# Designing a minibinder against a Fusobacterium PglD N-terminal domain-containing protein

A phenylalanine on a target helix is the landmark of this site, with a loop of glycine and asparagine just before it in the chain. The target is a PglD N-terminal domain-containing protein from Fusobacterium, and the binder is a helical protein of 84 residues. All structures and binding outcomes here were computed, not measured.

Target sequence: MEEVVLIGAGGHGKVVLDAILSNPKANIKVIGFLDDGNIEEIAGIKKIGNISEWKKYKDKKFHIAIGNNSFREKLAKEIGEERLITIIHKTAYVSNMSEIGKGSYIGAMVVINPESKVGKCSIINTGSIVEHDCEIGDYAHLSYRVLVGSESKISAMTMIDMGRILERKSNI

Starting binder: MKKKYKKMTEEELKKEILKLAAEIRKELKKKYPGYDDDRISNLFSEEMEKEAKENPEIAKYYDKDYIFHYAWYLPDDKVEKLLK

Predicted structure:
Amino acid sequence: MEEVVLIGAGGHGKVVLDAILSNPKANIKVIGFLDDGNIEEIAGIKKIGNISEWKKYKDKKFHIAIGNNSFREKLAKEIGEERLITIIHKTAYVSNMSEIGKGSYIGAMVVINPESKVGKCSIINTGSIVEHDCEIGDYAHLSYRVLVGSESKISAMTMIDMGRILERKSNI
Amino acid sequence: MKKKYKKMTEEELKKEILKLAAEIRKELKKKYPGYDDDRISNLFSEEMEKEAKENPEIAKYYDKDYIFHYAWYLPDDKVEKLLK
């Protein structure tokens, strides 16, 4: 049983929490969430502090459930990659021939096809498809139903809007 | 660069940065009502980076205590209080 502190309780935070709670086979226990807003509880999981208080949880793992790329990067670098866990929704298809970096979120109905690499702390959100032989950079965010054509390269820190279709061999 | 920032104490500057962040957040949400929060949040970061590049005093507090990211996640009622 991996004990995890979630960081962020905005819309993306709720989506990540739901992905974890809906997948008991992942053997993840969310002990609480850190957030700077007013929400105190989501689905029985309680706010245990503001985001800056992550330092109090010295022996815990984290997932940074924040859609903003630059803030997610800053937190990831301060916390350390080895303390970040990847969350993969139970309905995602992730090829055994692909690689997913630490701290990333792979959403519901996502497809990651063979030989593709997803960087650390990246978000591949609901329904997106990463075709074969793609490279998705660190701290990237593909929104809903993005299609990344084969052999494409998406730079670190890139935000791709919902519904975008990128032709094969795109380089963004 | 705004000269007023050079005359402020640390506490005054942090308050002004928080108000600036709240203004930018409000304007972006108004300008892009159809965008989801994550998309607007990334635009917010871009605008705050522009402000930091143009104003050295802001730059040293850009991510101190996560002030810009804290301002992004404030409830809307608290943002409105800052702007009144």

In the starting model, binder helix 3 ran along target Gly67 to Ser70 and reached Met159 and Asp161. On binder helix 5, Tyr66 and His69 lay against target Phe71. Changes always refer to binder positions.

## The start of helix 3 and the periphery

Grafting D36E and D37E onto the starting binder left its predicted grip about the same. In the loop before helix 3, Asp36 had only grazed the target, whereas the longer Glu36 hydrogen-bonded to target Ser143 and rested on Tyr144 and Met162. Position 37 made no lasting contact either way. The added contacts brought no clear benefit, and neither change was kept.

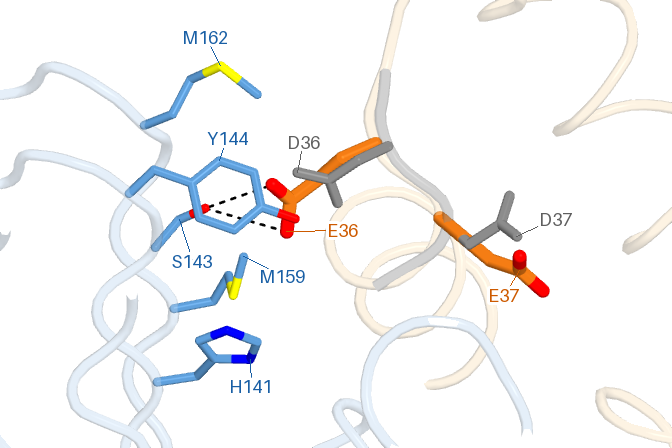
D36E and D37E near target Ser143, Tyr144 and Met162, with old side chains in gray, new ones in orange and target residues in blue. Dashes in these pictures mark polar contacts in a single prediction; only those that persist from model to model count as bonds in the text.

What K15E, D37E and D77E did, basically, was leave predicted binding as it was. These positions, on helices 2, 3 and 6, had no stable target contact before or after, which probably explains why even a charge reversal passed unnoticed. The starting binder stayed.

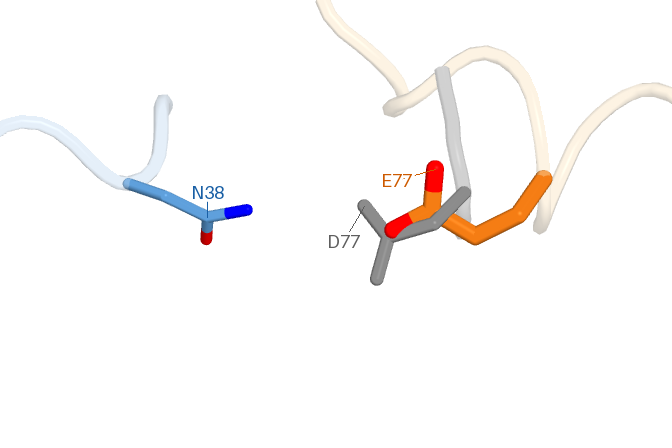
D77E shown with target Asn38.

## Helix 3 along the asparagine loop

Computationally, the mutant carrying D38H and D63Q bound far less favorably than the starting binder. Asp38 had sat against target Gly67 and His141, and Asp63, on helix 4, against target Lys74. The mutant could not be placed reliably and was dropped. A bulky ring may fit poorly at 38, but the two changes cannot be separated.

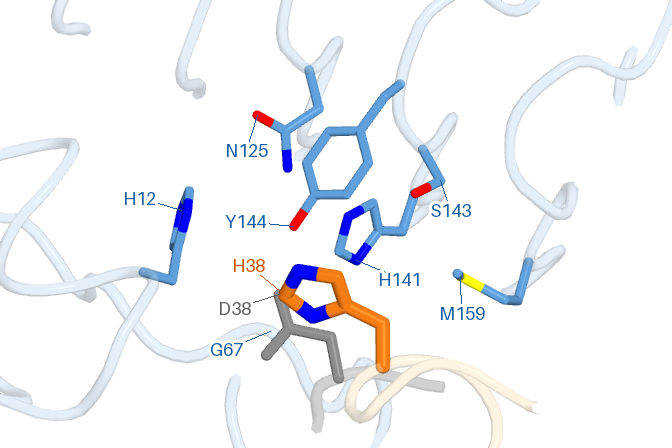
D38H beside target Gly67, His141 and Met159.

With D38S, N42I and D77S, predicted affinity fell steeply, and again no dependable bound structure emerged. Asn42 had hydrogen-bonded to the backbone of target Gly67 and Asn69, which isoleucine's side chain cannot do. Serine at 38 also offered less to pack with, while Asp77 had no regular contact to lose. None was kept.

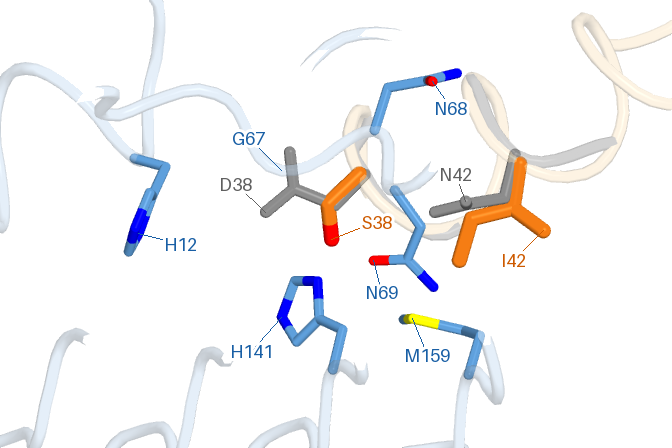
N42I and D38S laid onto the earlier design's pose, near target Gly67, Asn69 and His141.

The sequence containing N42F, E49S and Y73L was predicted to bind much more loosely. Its position on the target was uncertain, and it was discarded. Glu49 had only brushed target Ser70, and Tyr73 target Ile66 and Asn68, so replacing the amide at 42 with a large nonpolar ring is the likeliest cause.

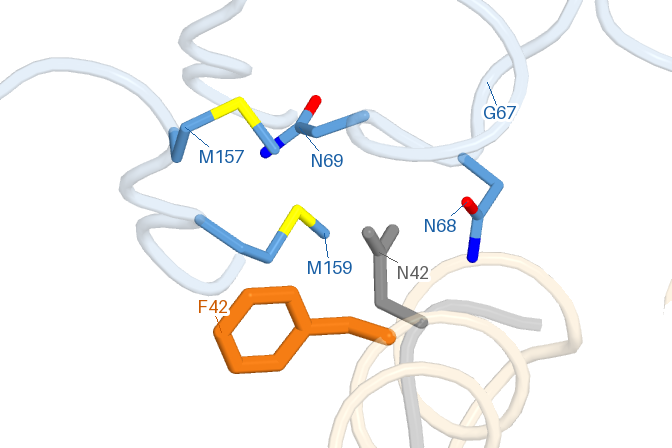
N42F beside target Gly67, Asn68 and Asn69.

Adding N42Y and E49D greatly loosened the predicted grip and gave no trustworthy pose, so the starting binder remained. Tyrosine can hydrogen-bond, but its hydroxyl lies well beyond where asparagine's amide sat. With the previous two mutants, this suggests that target backbone here needs a slim polar partner, although position 42 never changed alone.

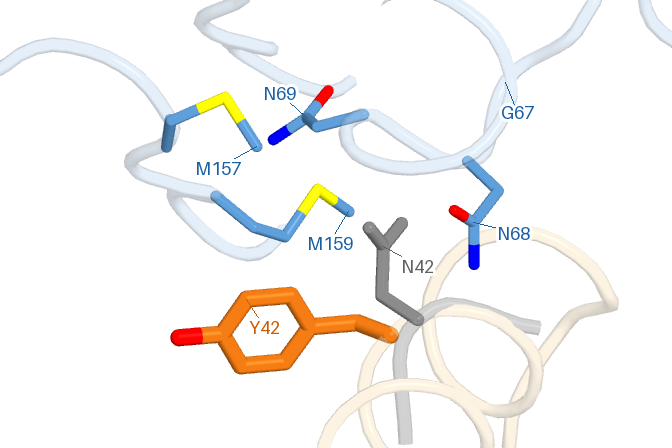
N42Y beside target Gly67, Asn68 and Asn69.

S45T with E49K left predicted binding essentially level. Ser45 had hydrogen-bonded to target Asn68 and Ser70, and Thr45 retained only the Asn68 bond. Lys49 skimmed Ser70 just as glutamate had, so neither that charge nor the second bond seemed to matter much. The changes were not adopted.

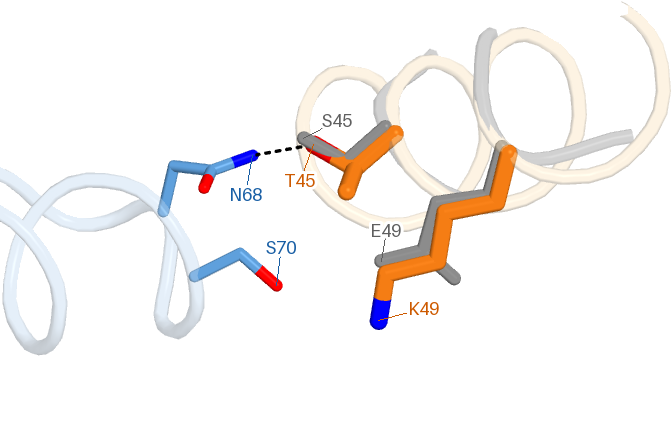
S45T and E49K near target Asn68 and Ser70.

## The rim and center of the interface

In the model, the mutant with D36E, D63N and W72A bound more favorably than the starting binder and became the best design so far. Glu36 settled against target Tyr144 and Met162. Where Asp63 had simply packed on target Lys74, Asn63 made a backbone hydrogen bond with it. Position 72 had no persistent contact, but neighboring Tyr73 now leaned on target Asn68 and bonded to its backbone. Removing the tryptophan might have let helix 5 settle, though D36E's earlier neutral showing is only a weak clue to which change mattered.

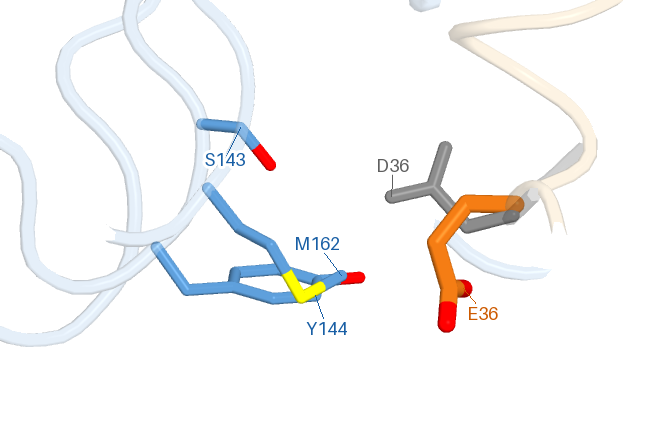
D36E near target Ser143, Tyr144 and Met162.

Introducing D37E and D77E raised predicted affinity, and both were carried forward. Neither aspartate had held a contact. With one more methylene each, Glu37 just reached target Gly10 and Gly11, and Glu77 hydrogen-bonded to target Asn38. The same pair had made no difference alongside K15E, so the extra reach may be useful only in the right background.

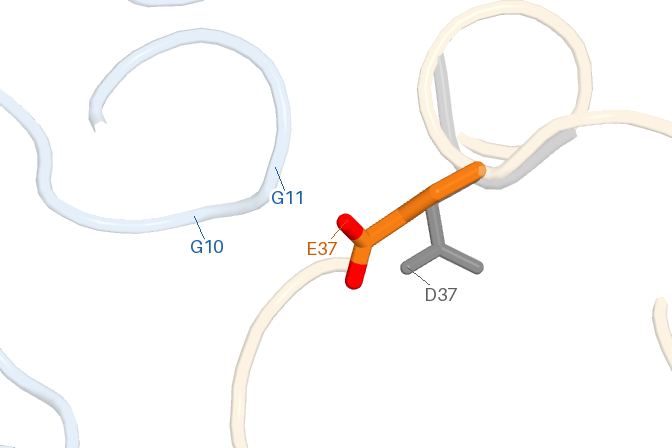
D37E near target Gly10 and Gly11.

The sequence with T9S, N42Q and A71L bound more tightly in the prediction and became the best design so far. Positions 9 and 71 made no consistent contact in either form. Gln42 moved the backbone bonds from target Gly67 and Asn69 to Asn69 and Ser70, and also bonded to the Ser70 side chain, which binder Ser45 released. Binder Arg39 gained a bond to the backbone of target Met159. Keeping the amide while extending it plausibly helped, though the other changes could have contributed indirectly.

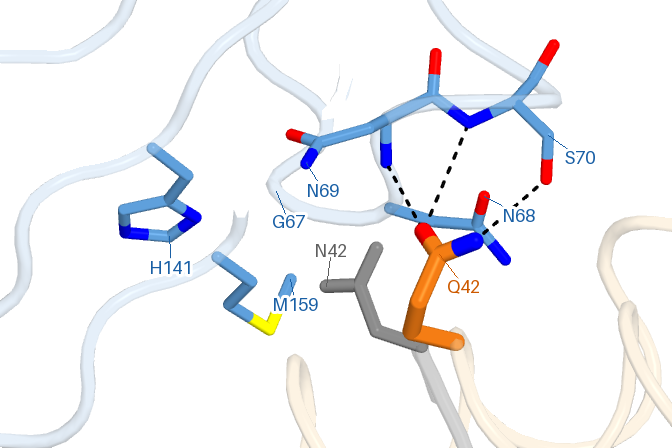
N42Q among target Gly67, Asn68, Asn69, Ser70 and Met159.

## Helix 5 around target Phe71, and helix 3 around Met159

Grafting N63S, I67R and Y70E onto the best design so far sharply weakened its predicted grip, and they were dropped. Binder Tyr70 had hydrogen-bonded to target Asp35 and packed against it, Asp36, Ile51, Ile66 and Phe71. Glu70 kept only Asp36 and Phe71, and brought its negative charge close to that aspartate, probably causing repulsion. Ser63 lost the bond with target Lys74, and Arg67 lost isoleucine's light touch on target Asp36.

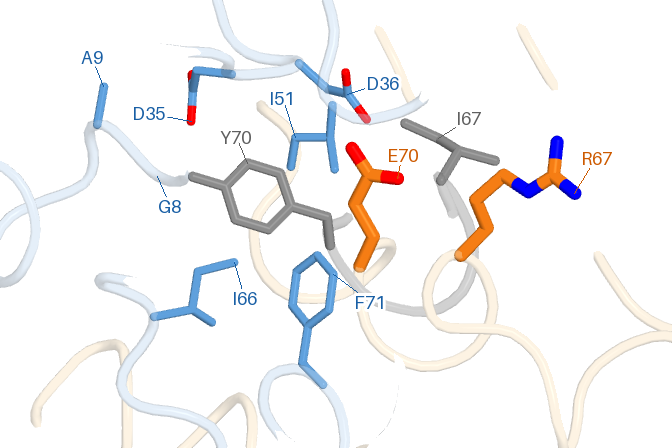
Y70E and I67R near target Asp35, Asp36, Ile51, Ile66 and Phe71.

What E36V, R39I and Y70R did was cut predicted binding heavily, so none stayed. Arg70 formed a salt bridge with target Asp36 but lost Asp35 and both isoleucines, hinting that complementary charge cannot replace the ring. Ile39 still packed on target Met159, without arginine's backbone bond or its salt bridge to Asp161. Val36 lost target Tyr144 and scarcely reached Met162.

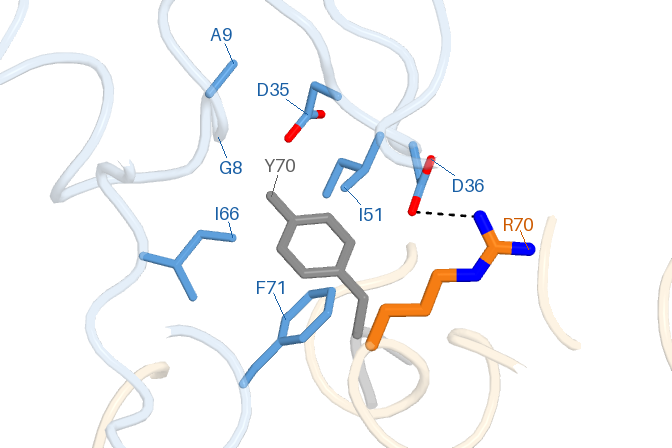
Y70R near target Asp35, Asp36, Ile51, Ile66 and Phe71.

Computationally, the mutant carrying R39V, Q42N and I67L bound far worse than the best design so far and was set aside. Val39 touched target Met159 but lost both of arginine's polar links. Asn42 resumed its old backbone bonds, Leu67 held no contact, and binder Tyr70 let go of target Asp35. Since asparagine had served in earlier designs, losing Arg39 is the stronger suspect.

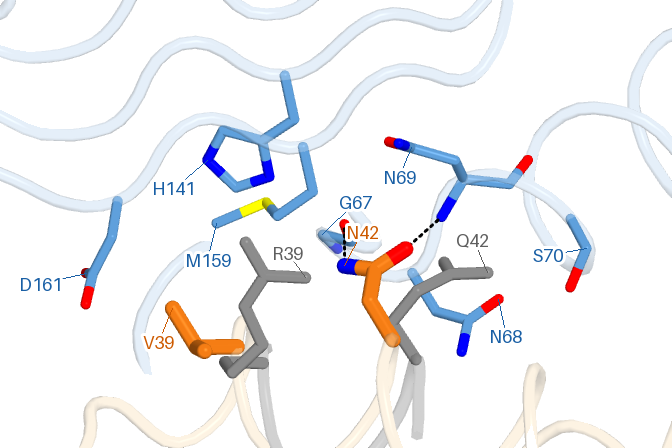
Q42N and R39V near target Gly67, Asn69, Ser70, Met159 and Asp161.

With E36M, D38E and Y70A, predicted affinity dropped a long way, and the mutant was not kept. Ala70 made only glancing contact with target Asp36 and Phe71, probably leaving the ring's space unfilled. Met36 retained target Met162 but lost Tyr144. Glu38 left target Gly67 and gained a hydrogen bond to His141, which evidently did not compensate.

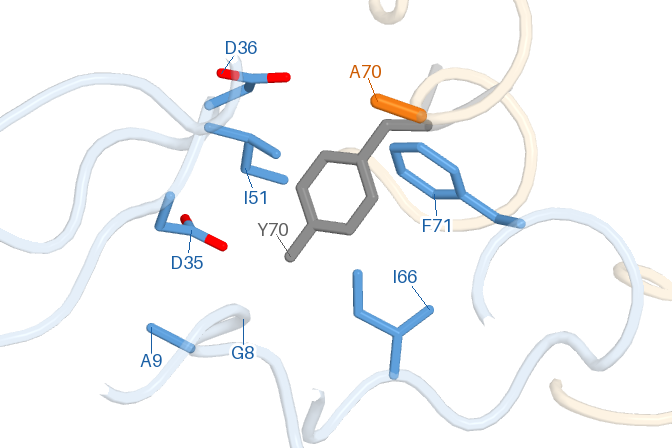
Y70A near target Asp35, Asp36, Ile51, Ile66 and Phe71.

The sequence containing Y66I, H69Y and P75W was modelled as a far looser binder and was discarded. Tyr66 had nestled among target Ile51, Ser52, Trp54, Phe71, Lys74, Leu75 and Glu78, hydrogen-bonding to Trp54 and Glu78. Ile66 lost all of this, probably the main cost, and merely brushed target Asp36. Tyr69 kept histidine's contact with Phe71 but not Lys74, and Trp75 lost proline's faint contact with target Asn38.

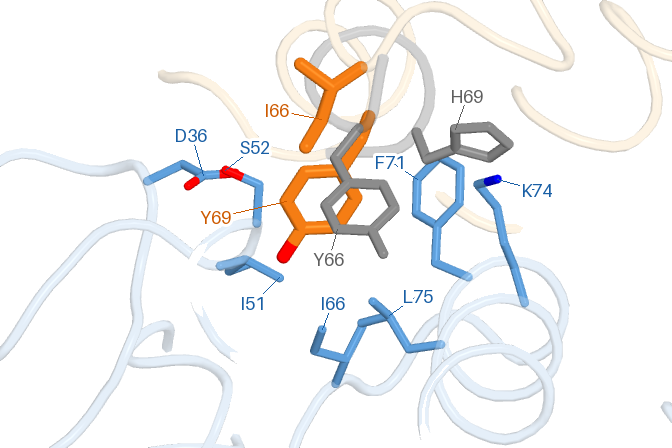
Y66I and H69Y near target Ile51, Ser52, Phe71, Lys74 and Leu75.

Adding D38E, Q42S and Y66H loosened the predicted grip severely, so these too were dropped. His66 preserved some packing and the bond to target Glu78, but lost Ile51, Trp54 and Lys74. Ser42 appeared too short to make glutamine's hydrogen bonds. Glu38 gained bonds to the backbone of target Gly67 and Asn68, while binder Arg39 came off Met159.

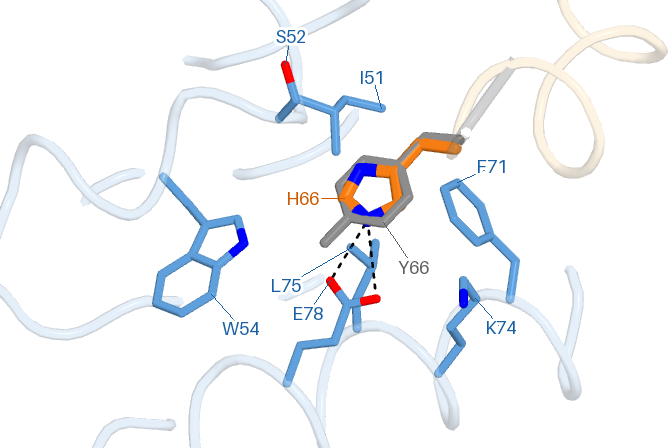
Y66H among target Ile51, Ser52, Trp54, Phe71, Lys74, Leu75 and Glu78.

## What this target wants from a binder

The best design overall carried T9S, D36E, D37E, N42Q, D63N, A71L, W72A and D77E. It was predicted to bind far better than the start, with a confidently modelled interface.

Final binder: MKKKYKKMSEEELKKEILKLAAEIRKELKKKYPGYEEDRISQLFSEEMEKEAKENPEIAKYYNKDYIFHYLAYLPDEKVEKLLK

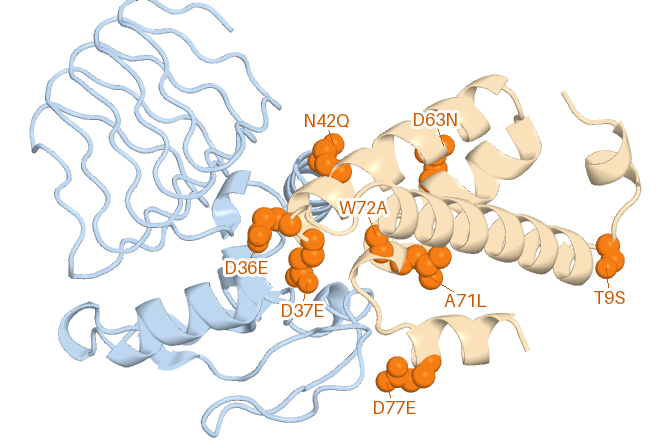
The final complex, with the target in pale blue, the binder in pale orange and side chains that differ from the start as orange spheres.

Every mutant combined changes, so preferences at single positions are inferences. The predictions favor tyrosines at binder 66 and 70, each pairing broad packing around target Phe71 with hydrogen bonding: Tyr66 to target Trp54 and Glu78, and Tyr70 to target Asp35. Binder His69 and Tyr73 extend that face.

On helix 3, they favor an amide at 42, preferably glutamine, facing the target's loop backbone, with small hydroxyl side chains at 41 and 45 for target Asn68. They also favor aspartate at 38 and an arginine at 39 that reaches target Asp161. At the rim, glutamates at 36, 37 and 77 and asparagine at 63 accompanied the predicted gains.

The predictions argue against hydrophobic, aromatic or very short residues at 42, aliphatic replacements for Arg39, and smaller or charged substitutes for the two central tyrosines. Extra hydrogen bonds or a new salt bridge elsewhere did not rescue mutants that lost those tyrosines.